Target, a LytR/AlgR family response regulator transcription factor from Aquirufa (possibly a single domain): MTVTIRKEQSCTLVIGDQTICIKDILRIEGEGNYSKFHMQDGSKIISCRTLKYFEPYLLERGFIRPSKSAIVNMNAIQAIDFNIHKSIRLVNQHQVTISRRQIKPLKDLFKAAAQQS

Starting nanobody (VHH): EVQLVESGGGLVQPGGSLRLSCAASGFTLDSYTMAWFRQAPGKEREGVSGIDTLFGGTYYADSVKGRFTISSDNAKNTVYLQMNSLRPEDTAVYYCARSDMVMRYFAGEGDMDYWGKGTLVTVSS

Co-folded model of the target and the binder:
């Protein structure tokens, strides 16, 4: 068994020549070969990397992947509809679709987190 | 068939306590918002407390903060409202309600898709 020590002092990500704080990210949208970061202040930052590039770093740091086209900050979630519309509503009122394959994994993820608290 | 059955209402003296229960059937509590509303005679129904059963967030009306505590027992599929330091103004029919959305804010009446029949709480000397 490997013990991992997680250190996240600044919680930053470098996009091109920009350094951003990941807590300021609402969601990341996959557009073909690009990723579009939707920031809390309404600005957008474009990276020529795909969502797969960012996923390993972000999923350990409070983000989820509800579909192939989106990564979402859990702290930006205002409401979740698992049953009818299968969507996440963010604090800026934007809605992100949850793919059918991700419904059960996301429920399981959140249940496990709730049991630890 | 979704059902919400409230219990635990009754007559109690001012300063007393009651614990309301809302037994849910037809669904599991693990991905919903549950709430308590109340309606006093001649008044509009108002939100009392809410709980999101996924993230564990709890919410209270200002008039009941510090006196009422909402909780859930997902293994028993039941939501509770512990009401302490009861006042005559707390006299009302109390309703349990569910929303099919998990909400991280105090849910309103329009967000609810199922309602219980209510249980009467009377606070009188």
């Amino acid at each position: 068994m490997t013990v991992t020590i997680r250190k996240e002092q600044s919680c930053t990500l470098v996009i091109g020549d920009q350094t951003i704080c990941i807590k300021d990210i609402l969601r990341i949208e996959g557009e073909g070969n690009y990723s579009k970061f939707h920031m809390q202040d309404g600005s957008k930052i474009i990276s020529c990397r795909t969502l797969k590039y960012f996923e390993p770093y972000l999923l350990e740091r409070g983000f989820i992947r509800p579909s192939k086209s989106a990564i979402v900050n859990m702290n930006a979630i205002q409401a979740i509809d698992f049953n009818i519309h299968k969507s996440i509503r963010l604090v800026n009122q934007h809605q992100v679709t949850i793919s059918r394959r991700q419904i059960k994994p996301l429920k399981d993820l959140f249940k496990a987190a709730a049991q630890q608290s | 068939e979704v059902q919400l059955v409230e219990s635990g209402g009754g007559l109690v003296q001012p300063g007393g306590s009651l614990r309301l229960s809302c037994a849910a059937s037809g669904f599991t509590l693990d991905s919903y918002t549950m709430a308590w509303f109340r309606q006093a005679p001649g008044k509009e129904r108002e939100g009392v407390s809410g709980i999101d059963t996924l993230f564990g967030g709890t919410y209270y009306a200002d008039s009941v903060k510090g006196r009422f505590t909402i909780s859930s027992d997902n293994a028993k599929n039941t939501v509770y409202l512990q009401m302490n330091s009861l006042r005559p103004e707390d006299t009302a029919v109390y309703y349990c309600a569910r929303s099919d959305m998990v909400m991280r804010y105090f849910a309103g009446e329009g967000d609810m898709d199922y309602w219980g029949k209510g249980t009467l709480v009377t606070v009188s000397s």

The site on the target comprises strand residues Gln78 to Asp81 and Arg89, loop residues Ile77 and Phe82 to His85, and helical residues Met74, Lys107, Phe110, Lys111 and Ala114. The binder's CDR3 loop runs along the strand containing Ile80, while CDR1 and CDR2 meet the target's phenylalanines and lysines. Numbering is sequential along each chain and follows no antibody scheme. All structures and effects described here are computed predictions, with no experimental test behind them.

## Step 1: R104W

In CDR3, Arg104 hydrogen-bonds to the backbone of target Met74 and lies against target Gln78, pairing with it backbone to backbone. With R104W, predicted affinity falls sharply from that of the starting design. No reliable bound arrangement emerges, perhaps because a rigid indole cannot reproduce arginine's reach and hydrogen bonding.

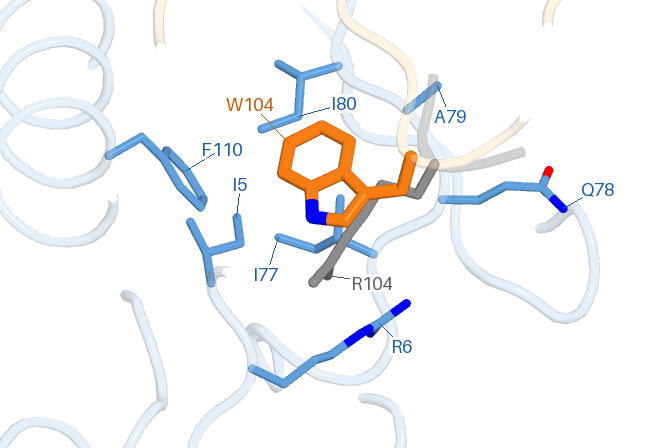
R104W, with the old side chain gray, the new one orange and target residues, including Gln78 and Ile80, blue. The close-ups each come from a single predicted structure, whose polar contacts are dashed; only those that persist from model to model count as bonds in the text.

## Step 2: D100S and V102P

Both swaps lie in CDR3, where Asp100 sits near the like-charged target Asp81 and makes a backbone hydrogen bond with target Asn83. Val102 pairs with the backbone of target Ile80 and touches target Phe82. The pair is predicted to diminish binding greatly, leaving the binder's position uncertain. Proline lacks an amide hydrogen and could disrupt the pairing, although its effect is not isolated.

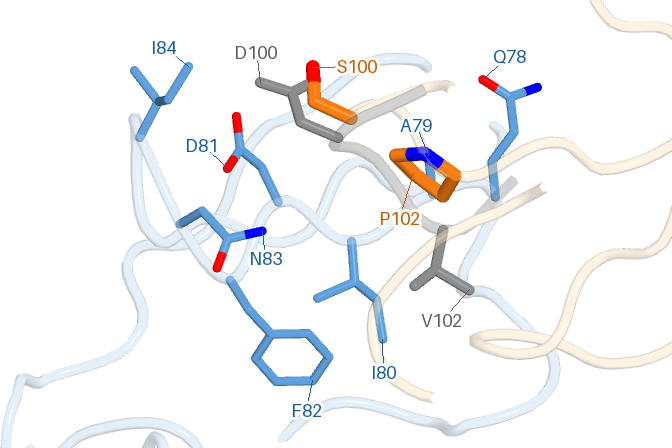
D100S and V102P overlaid on the earlier pose, beside target Ile80 to Asn83.

## Step 3: D30L and F55L

Asp30 in CDR1 forms a salt bridge with target Lys111, and Phe55 in CDR2 rests on target Ile80 and Phe110. When both become leucine, predicted affinity falls steeply and no dependable complex is obtained. The lost charge, the lost aromatic surface or both may be responsible.

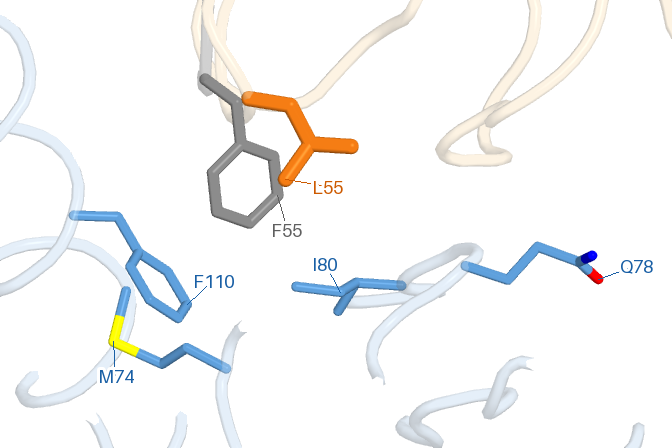
F55L overlaid on the earlier pose, near target Ile80 and Phe110.

## Step 4: S31V and V102T

Ser31 in CDR1 contacts target Phe82 and Lys107, while binder Val102 meets target Ile80 and Phe82. These swaps remove a hydroxyl from the first position and add one to the second. Together they are predicted to diminish binding severely, and the binder cannot be placed with confidence. Crowding at 31 and misplaced polarity at 102 are both plausible causes.

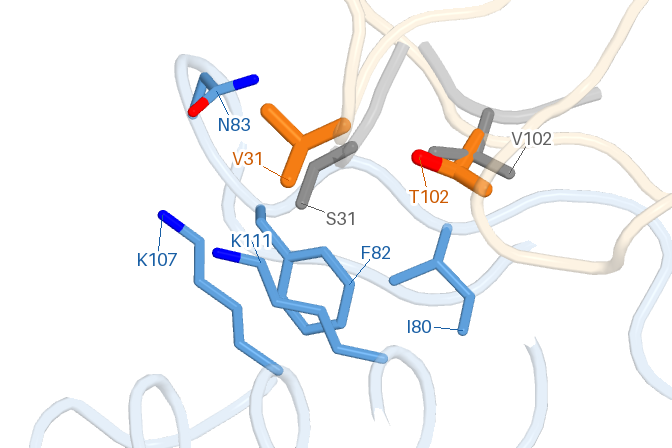
S31V and V102T with target Ile80, Phe82 and Lys107.

## Step 5: L54G and F55V

The CDR2 neighbors Leu54 and Phe55 together cover target Ile80, Phe82, Phe110 and Lys111. Predicted affinity falls a long way when they become glycine and valine. There is no convincing complex to inspect, but the smaller residues probably cover too little of this largely nonpolar patch.

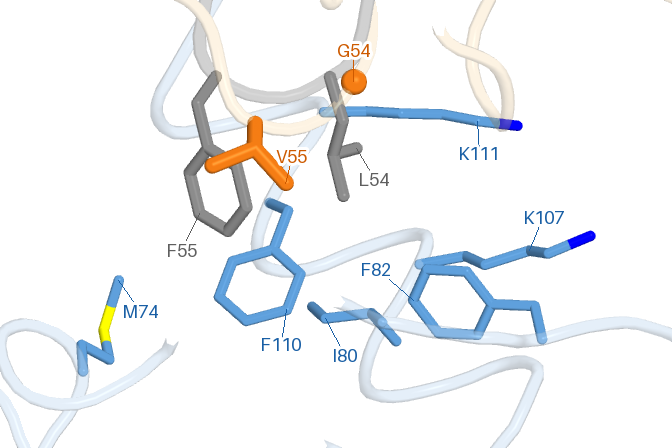
L54G and F55V overlaid on the earlier pose, facing target Ile80, Phe82 and Phe110.

## Step 6: S31D and L54I

Binder Ser31 lies against target Phe82 and Lys107, and binder Leu54 against target Phe82, Phe110 and Lys111. The double swap is predicted to diminish binding. Ile54 keeps the same partners and Asp31 gains a salt bridge to target Lys107, but position 31 leaves Phe82, and binder Asp100 loses its backbone hydrogen bond with target Asn83. These losses may outweigh the new charge pair.

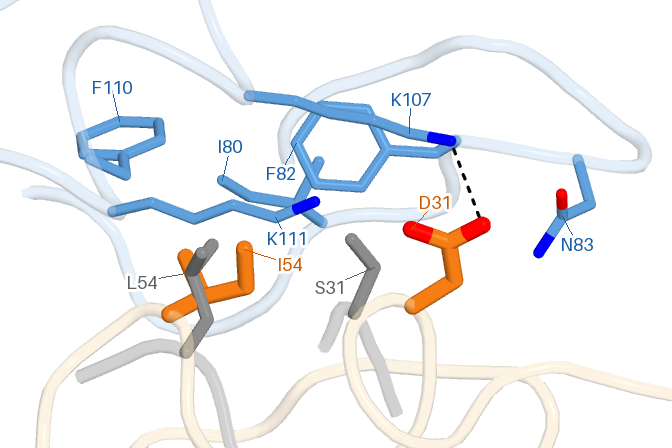
S31D and L54I among target Phe82, Lys107, Phe110 and Lys111.

## Step 7: M101R and Y105R

In CDR3, Met101 touches target Asp81, while Tyr105 rests on target Gln78 and hydrogen-bonds to target Arg89. With arginine at both positions, predicted affinity falls heavily and the binding geometry is unresolved. Repulsion from Arg89 is a possible reason.

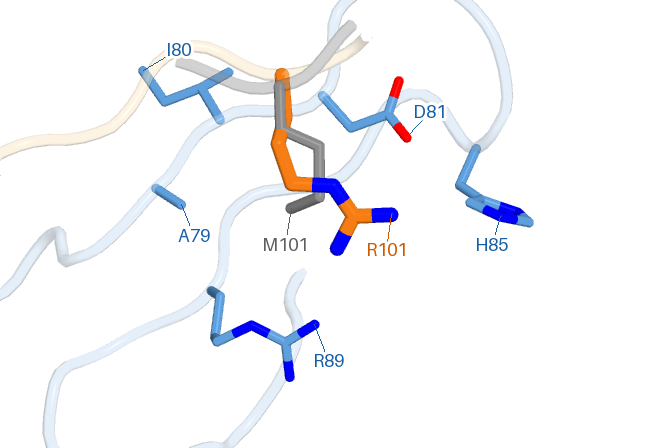
M101R near target Asp81, His85 and Arg89.

## Step 8: D100N and M101E

The current lead is still the starting design, in which Asp100 holds its negative charge near target Asp81 and Met101 leans on the same residue. Predicted affinity rises with these swaps, and both are carried forward.

Asn100 hydrogen-bonds to Asp81, keeps the backbone bond with target Asn83 and contacts target Ile84. Glu101 forms a salt bridge with target Arg89, although it is itself close to Asp81, and binder Val102 loses contact with target Phe82. Turning a repulsion into a hydrogen bond probably helps, as may the bridge, but their shares cannot be separated.

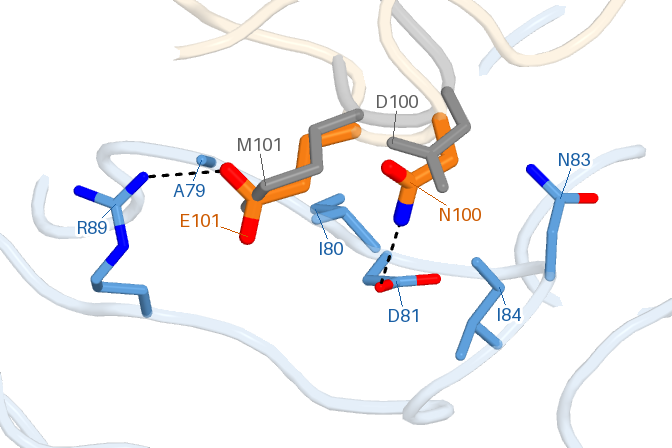
D100N and M101E with target Asp81, Asn83, Ile84 and Arg89.

## Step 9: N100A and R104E

Binder Asn100 engages target Asp81, Asn83 and Ile84, and binder Arg104 now meets target Met74, Ile77 and Gln78. Replacing both is predicted to diminish binding greatly. Ala100 retains only Ile84, and Glu104 trades its contacts for a salt bridge with target Arg89. The binder shifts, losing the bridge from its Asp30 to target Lys111 and some CDR2 packing, which suggests that the removed hydrogen bonds help hold it in register.

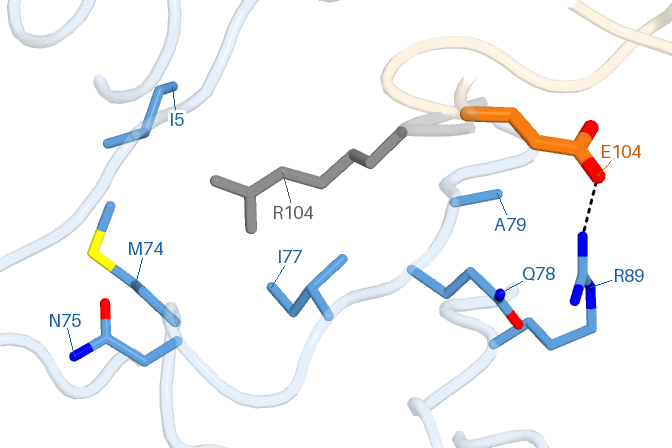
R104E with target Met74, Gln78 and Arg89.

## Step 10: Y32L

Tyr32 in CDR1 lies against target Asn83. With leucine in its place, predicted affinity falls. Leu32 only grazes Asn83, and binder Phe55 and Arg104 lose packing against target Ile80 and Gln78, respectively. Binder Asp30 gains a salt bridge to target Lys107, which apparently does not make up for the missing ring.

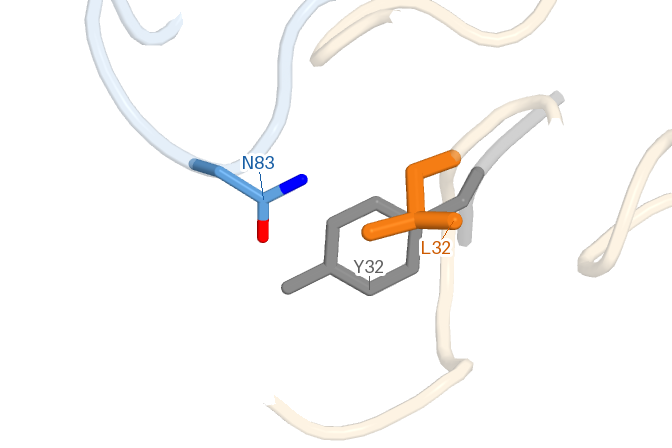
Y32L beside target Asn83.

## Step 11: Y32R and R104S

This step replaces binder Tyr32, which contacts target Asn83, and binder Arg104, which contacts target Met74, Ile77 and Gln78. A large fall in predicted affinity follows, with no trustworthy placement of the binder. Both swaps may contribute, since each position has already responded poorly to a single substitution.

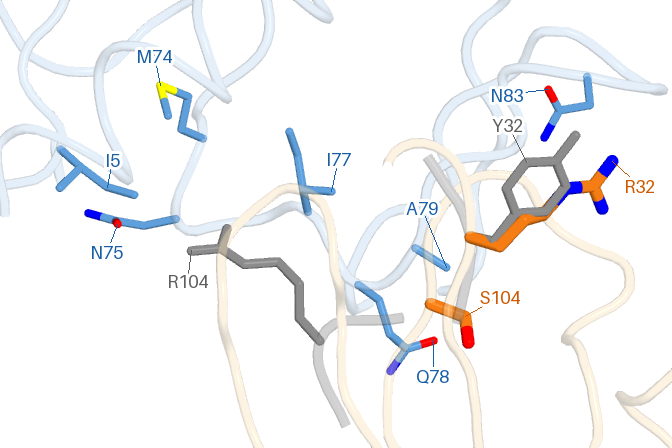
Y32R and R104S overlaid on the earlier pose, with target Met74, Gln78 and Asn83.

## Step 12: L54I

In the current lead, Leu54 touches target Phe82 and Phe110, and isoleucine moves its branch point closer to the backbone. The swap is predicted to boost binding and is kept.

Ile54 reaches target Lys107 and Lys111 as well as both rings, suggesting a better fit. Binder Ser31 gains a hydrogen bond to target Asn83, and binder Val102 settles against target Ile80 and Phe82. The charge of binder Glu101 is no longer close to target Asp81, though binder Arg104 loses its packing against target Gln78. In hindsight, the fall in step 6 may reflect S31D or the different CDR3.

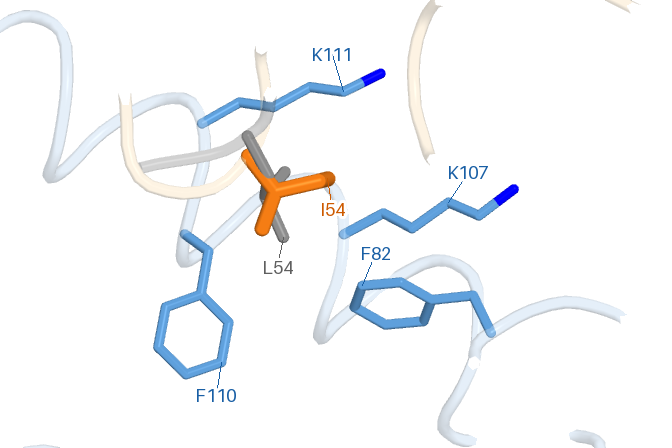
L54I among target Phe82, Lys107, Phe110 and Lys111.

## Step 13: S31D and M103F

Binder Ser31 now touches target Phe82 and hydrogen-bonds to target Asn83 and Lys107, while Met103 in CDR3 rests on target Ala79. Predicted affinity is essentially unchanged by the pair, so the current lead stays.

Phe103 keeps the Ala79 contact, and Asp31 forms salt bridges with target Lys107 and Lys111 but leaves Phe82. Other losses may cancel the benefit: binder Ile54, Glu101 and Val102 give up their interactions with target Lys107, Arg89 and Phe82, respectively.

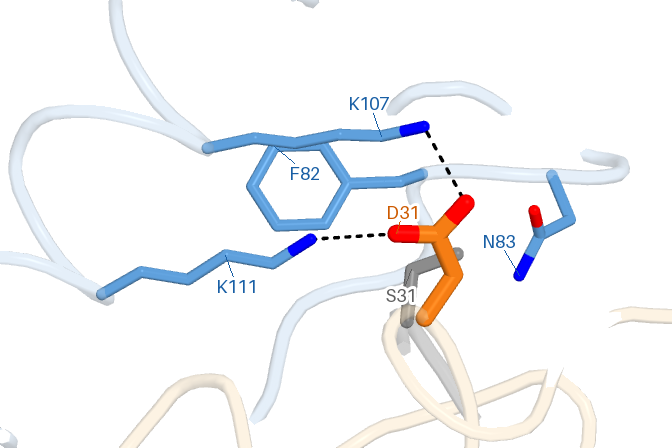
S31D with target Phe82, Asn83, Lys107 and Lys111.

## Step 14: M103F and E109V

Binder Met103, on target Ala79, is now changed along with Glu109, a CDR3 residue with no persistent target contact. Predicted affinity rises, and this variant becomes the current lead.

Phe103 still rests on Ala79, and Val109 finds no lasting partner. Binder Asn100 gains a backbone hydrogen bond with target Asn83 and binder Arg104 regains its packing against target Gln78, while binder Val102 leaves target Phe82. The contacts at the swapped positions do not explain the gain, and neither swap can be credited alone.

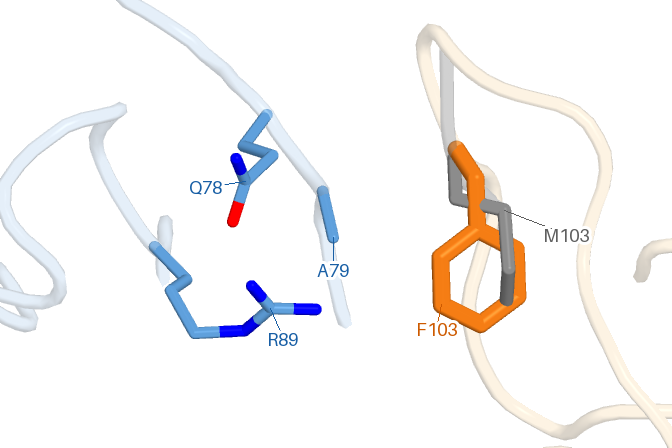
M103F near target Gln78, Ala79 and Arg89.

## Step 15: Y32I and Y105V

Two binder tyrosines are replaced: Tyr32, which meets target Asn83, and Tyr105, which meets target Gln78 and Arg89. The combination is predicted to diminish binding strongly. Ile32 and Val105 merely brush Asn83 and Gln78, and the hydrogen bond to Arg89 disappears, as does one from binder Ser31 to Asn83. The shorter side chains seem to lack the necessary reach, despite some added packing by binder Val102 and Arg104.

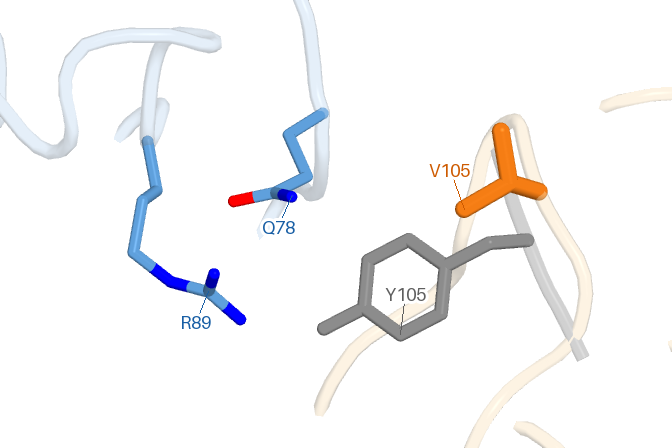
Y105V beside target Gln78 and Arg89.

## Step 16: Y105E

Here binder Tyr105 alone is swapped, putting an acid in place of the side chain that covers target Gln78 and hydrogen-bonds to target Arg89. Predicted affinity falls sharply. Although glutamate could in principle pair with Arg89, Glu105 makes no stable target contact, so tyrosine's shape and length appear to matter more than a complementary charge.

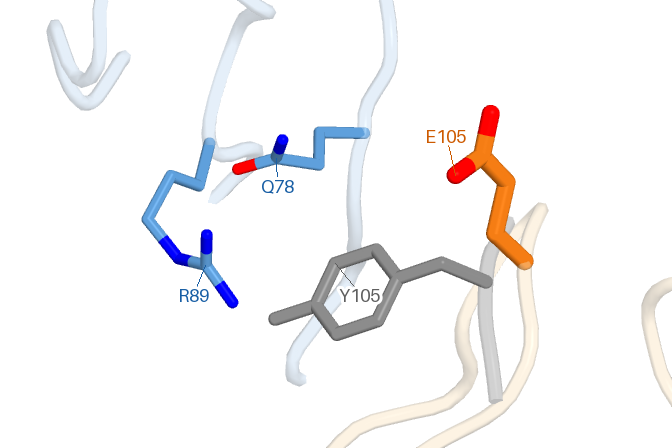
Y105E beside target Gln78 and Arg89.

## Step 17: Y32D and I54F

Binder Tyr32 leans on target Asn83, and binder Ile54 sits among target Phe82, Lys107, Phe110 and Lys111. These swaps bring a steep fall in predicted affinity. Phe54 keeps the same partners, whereas Asp32 disengages, and hydrogen bonds from binder Ser31 and Asn100 to target Asn83 and Asp81 are lost. Binder Glu101 also approaches Asp81 again. The pattern points toward position 32, but the extra bulk at 54 may contribute.

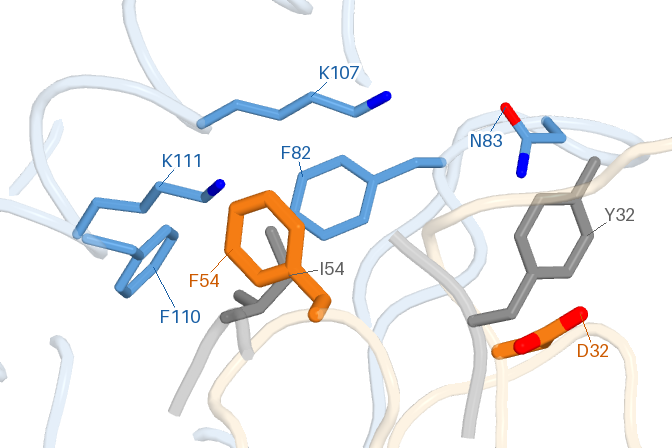
Y32D and I54F with target Phe82, Asn83 and Phe110.

## Step 18: D30G and I54K

Binder Asp30 forms salt bridges with target Lys107 and Lys111, and binder Ile54 touches both lysines and the adjacent phenylalanines. The two swaps are predicted to diminish binding drastically, and no well-defined complex results. Removing an acid while adding a positive charge beside these lysines probably turns attraction into repulsion.

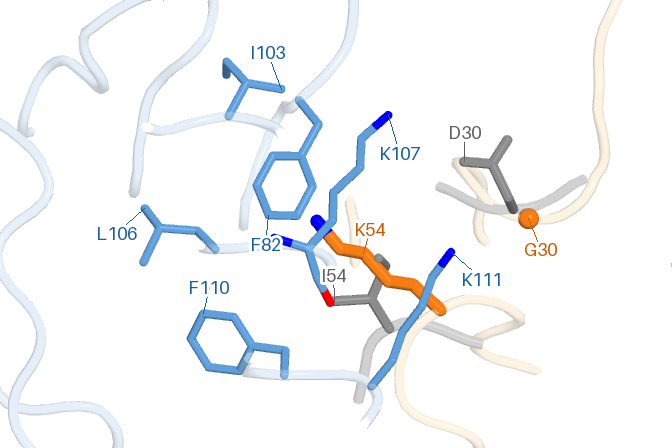
D30G and I54K overlaid on the earlier pose, near target Phe82, Lys107, Phe110 and Lys111.

## The resulting design

The best design overall comes from step 14: EVQLVESGGGLVQPGGSLRLSCAASGFTLDSYTMAWFRQAPGKEREGVSGIDTIFGGTYYADSVKGRFTISSDNAKNTVYLQMNSLRPEDTAVYYCARSNEVFRYFAGVGDMDYWGKGTLVTVSS

It carries L54I, D100N, M101E, M103F and E109V. Its predicted affinity is far above that of the starting design, and its interface is modelled with confidence.

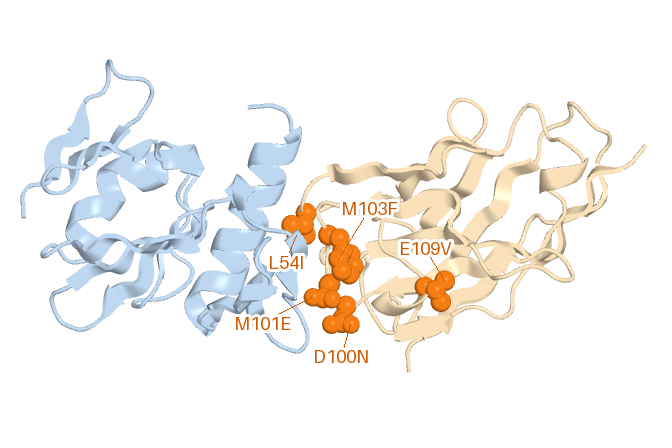
The whole final complex, with the target pale blue, the binder pale orange and side chains that differ from the start as orange spheres.

## What the predictions favor

The predictions favor a CDR3 that pairs with the target strand, using the backbones of Val102 and Arg104 to bond with target Ile80 and Gln78. Arg104 also reaches the backbone of target Met74, and Tyr105 spans target Gln78 and Arg89. A neutral hydrogen-bonding residue at binder position 100 appears to suit target Asp81. Its benefit is seen only together with Glu101, whose salt bridge is absent from the final model, and binder Phe103 and Val109 are likewise supported only as a pair.

In CDR2, the favored side chains are hydrophobic, with Ile54 preferred over leucine and joining Phe55 to cover target Ile80, Phe82 and Phe110. In CDR1, the best model uses acidic Asp30 against target Lys107 and Lys111, with small, polar Ser31 and aromatic Tyr32 at target Asn83.

The clearest changes to avoid are the tested replacements of binder Arg104, Tyr105 and Tyr32. Paired swaps also argue against proline at 102, shrinking the CDR2 side chains and adding positive charge near the target's basic residues. A new salt bridge does not reliably raise predicted affinity at this site when it comes at the cost of established packing and hydrogen bonds.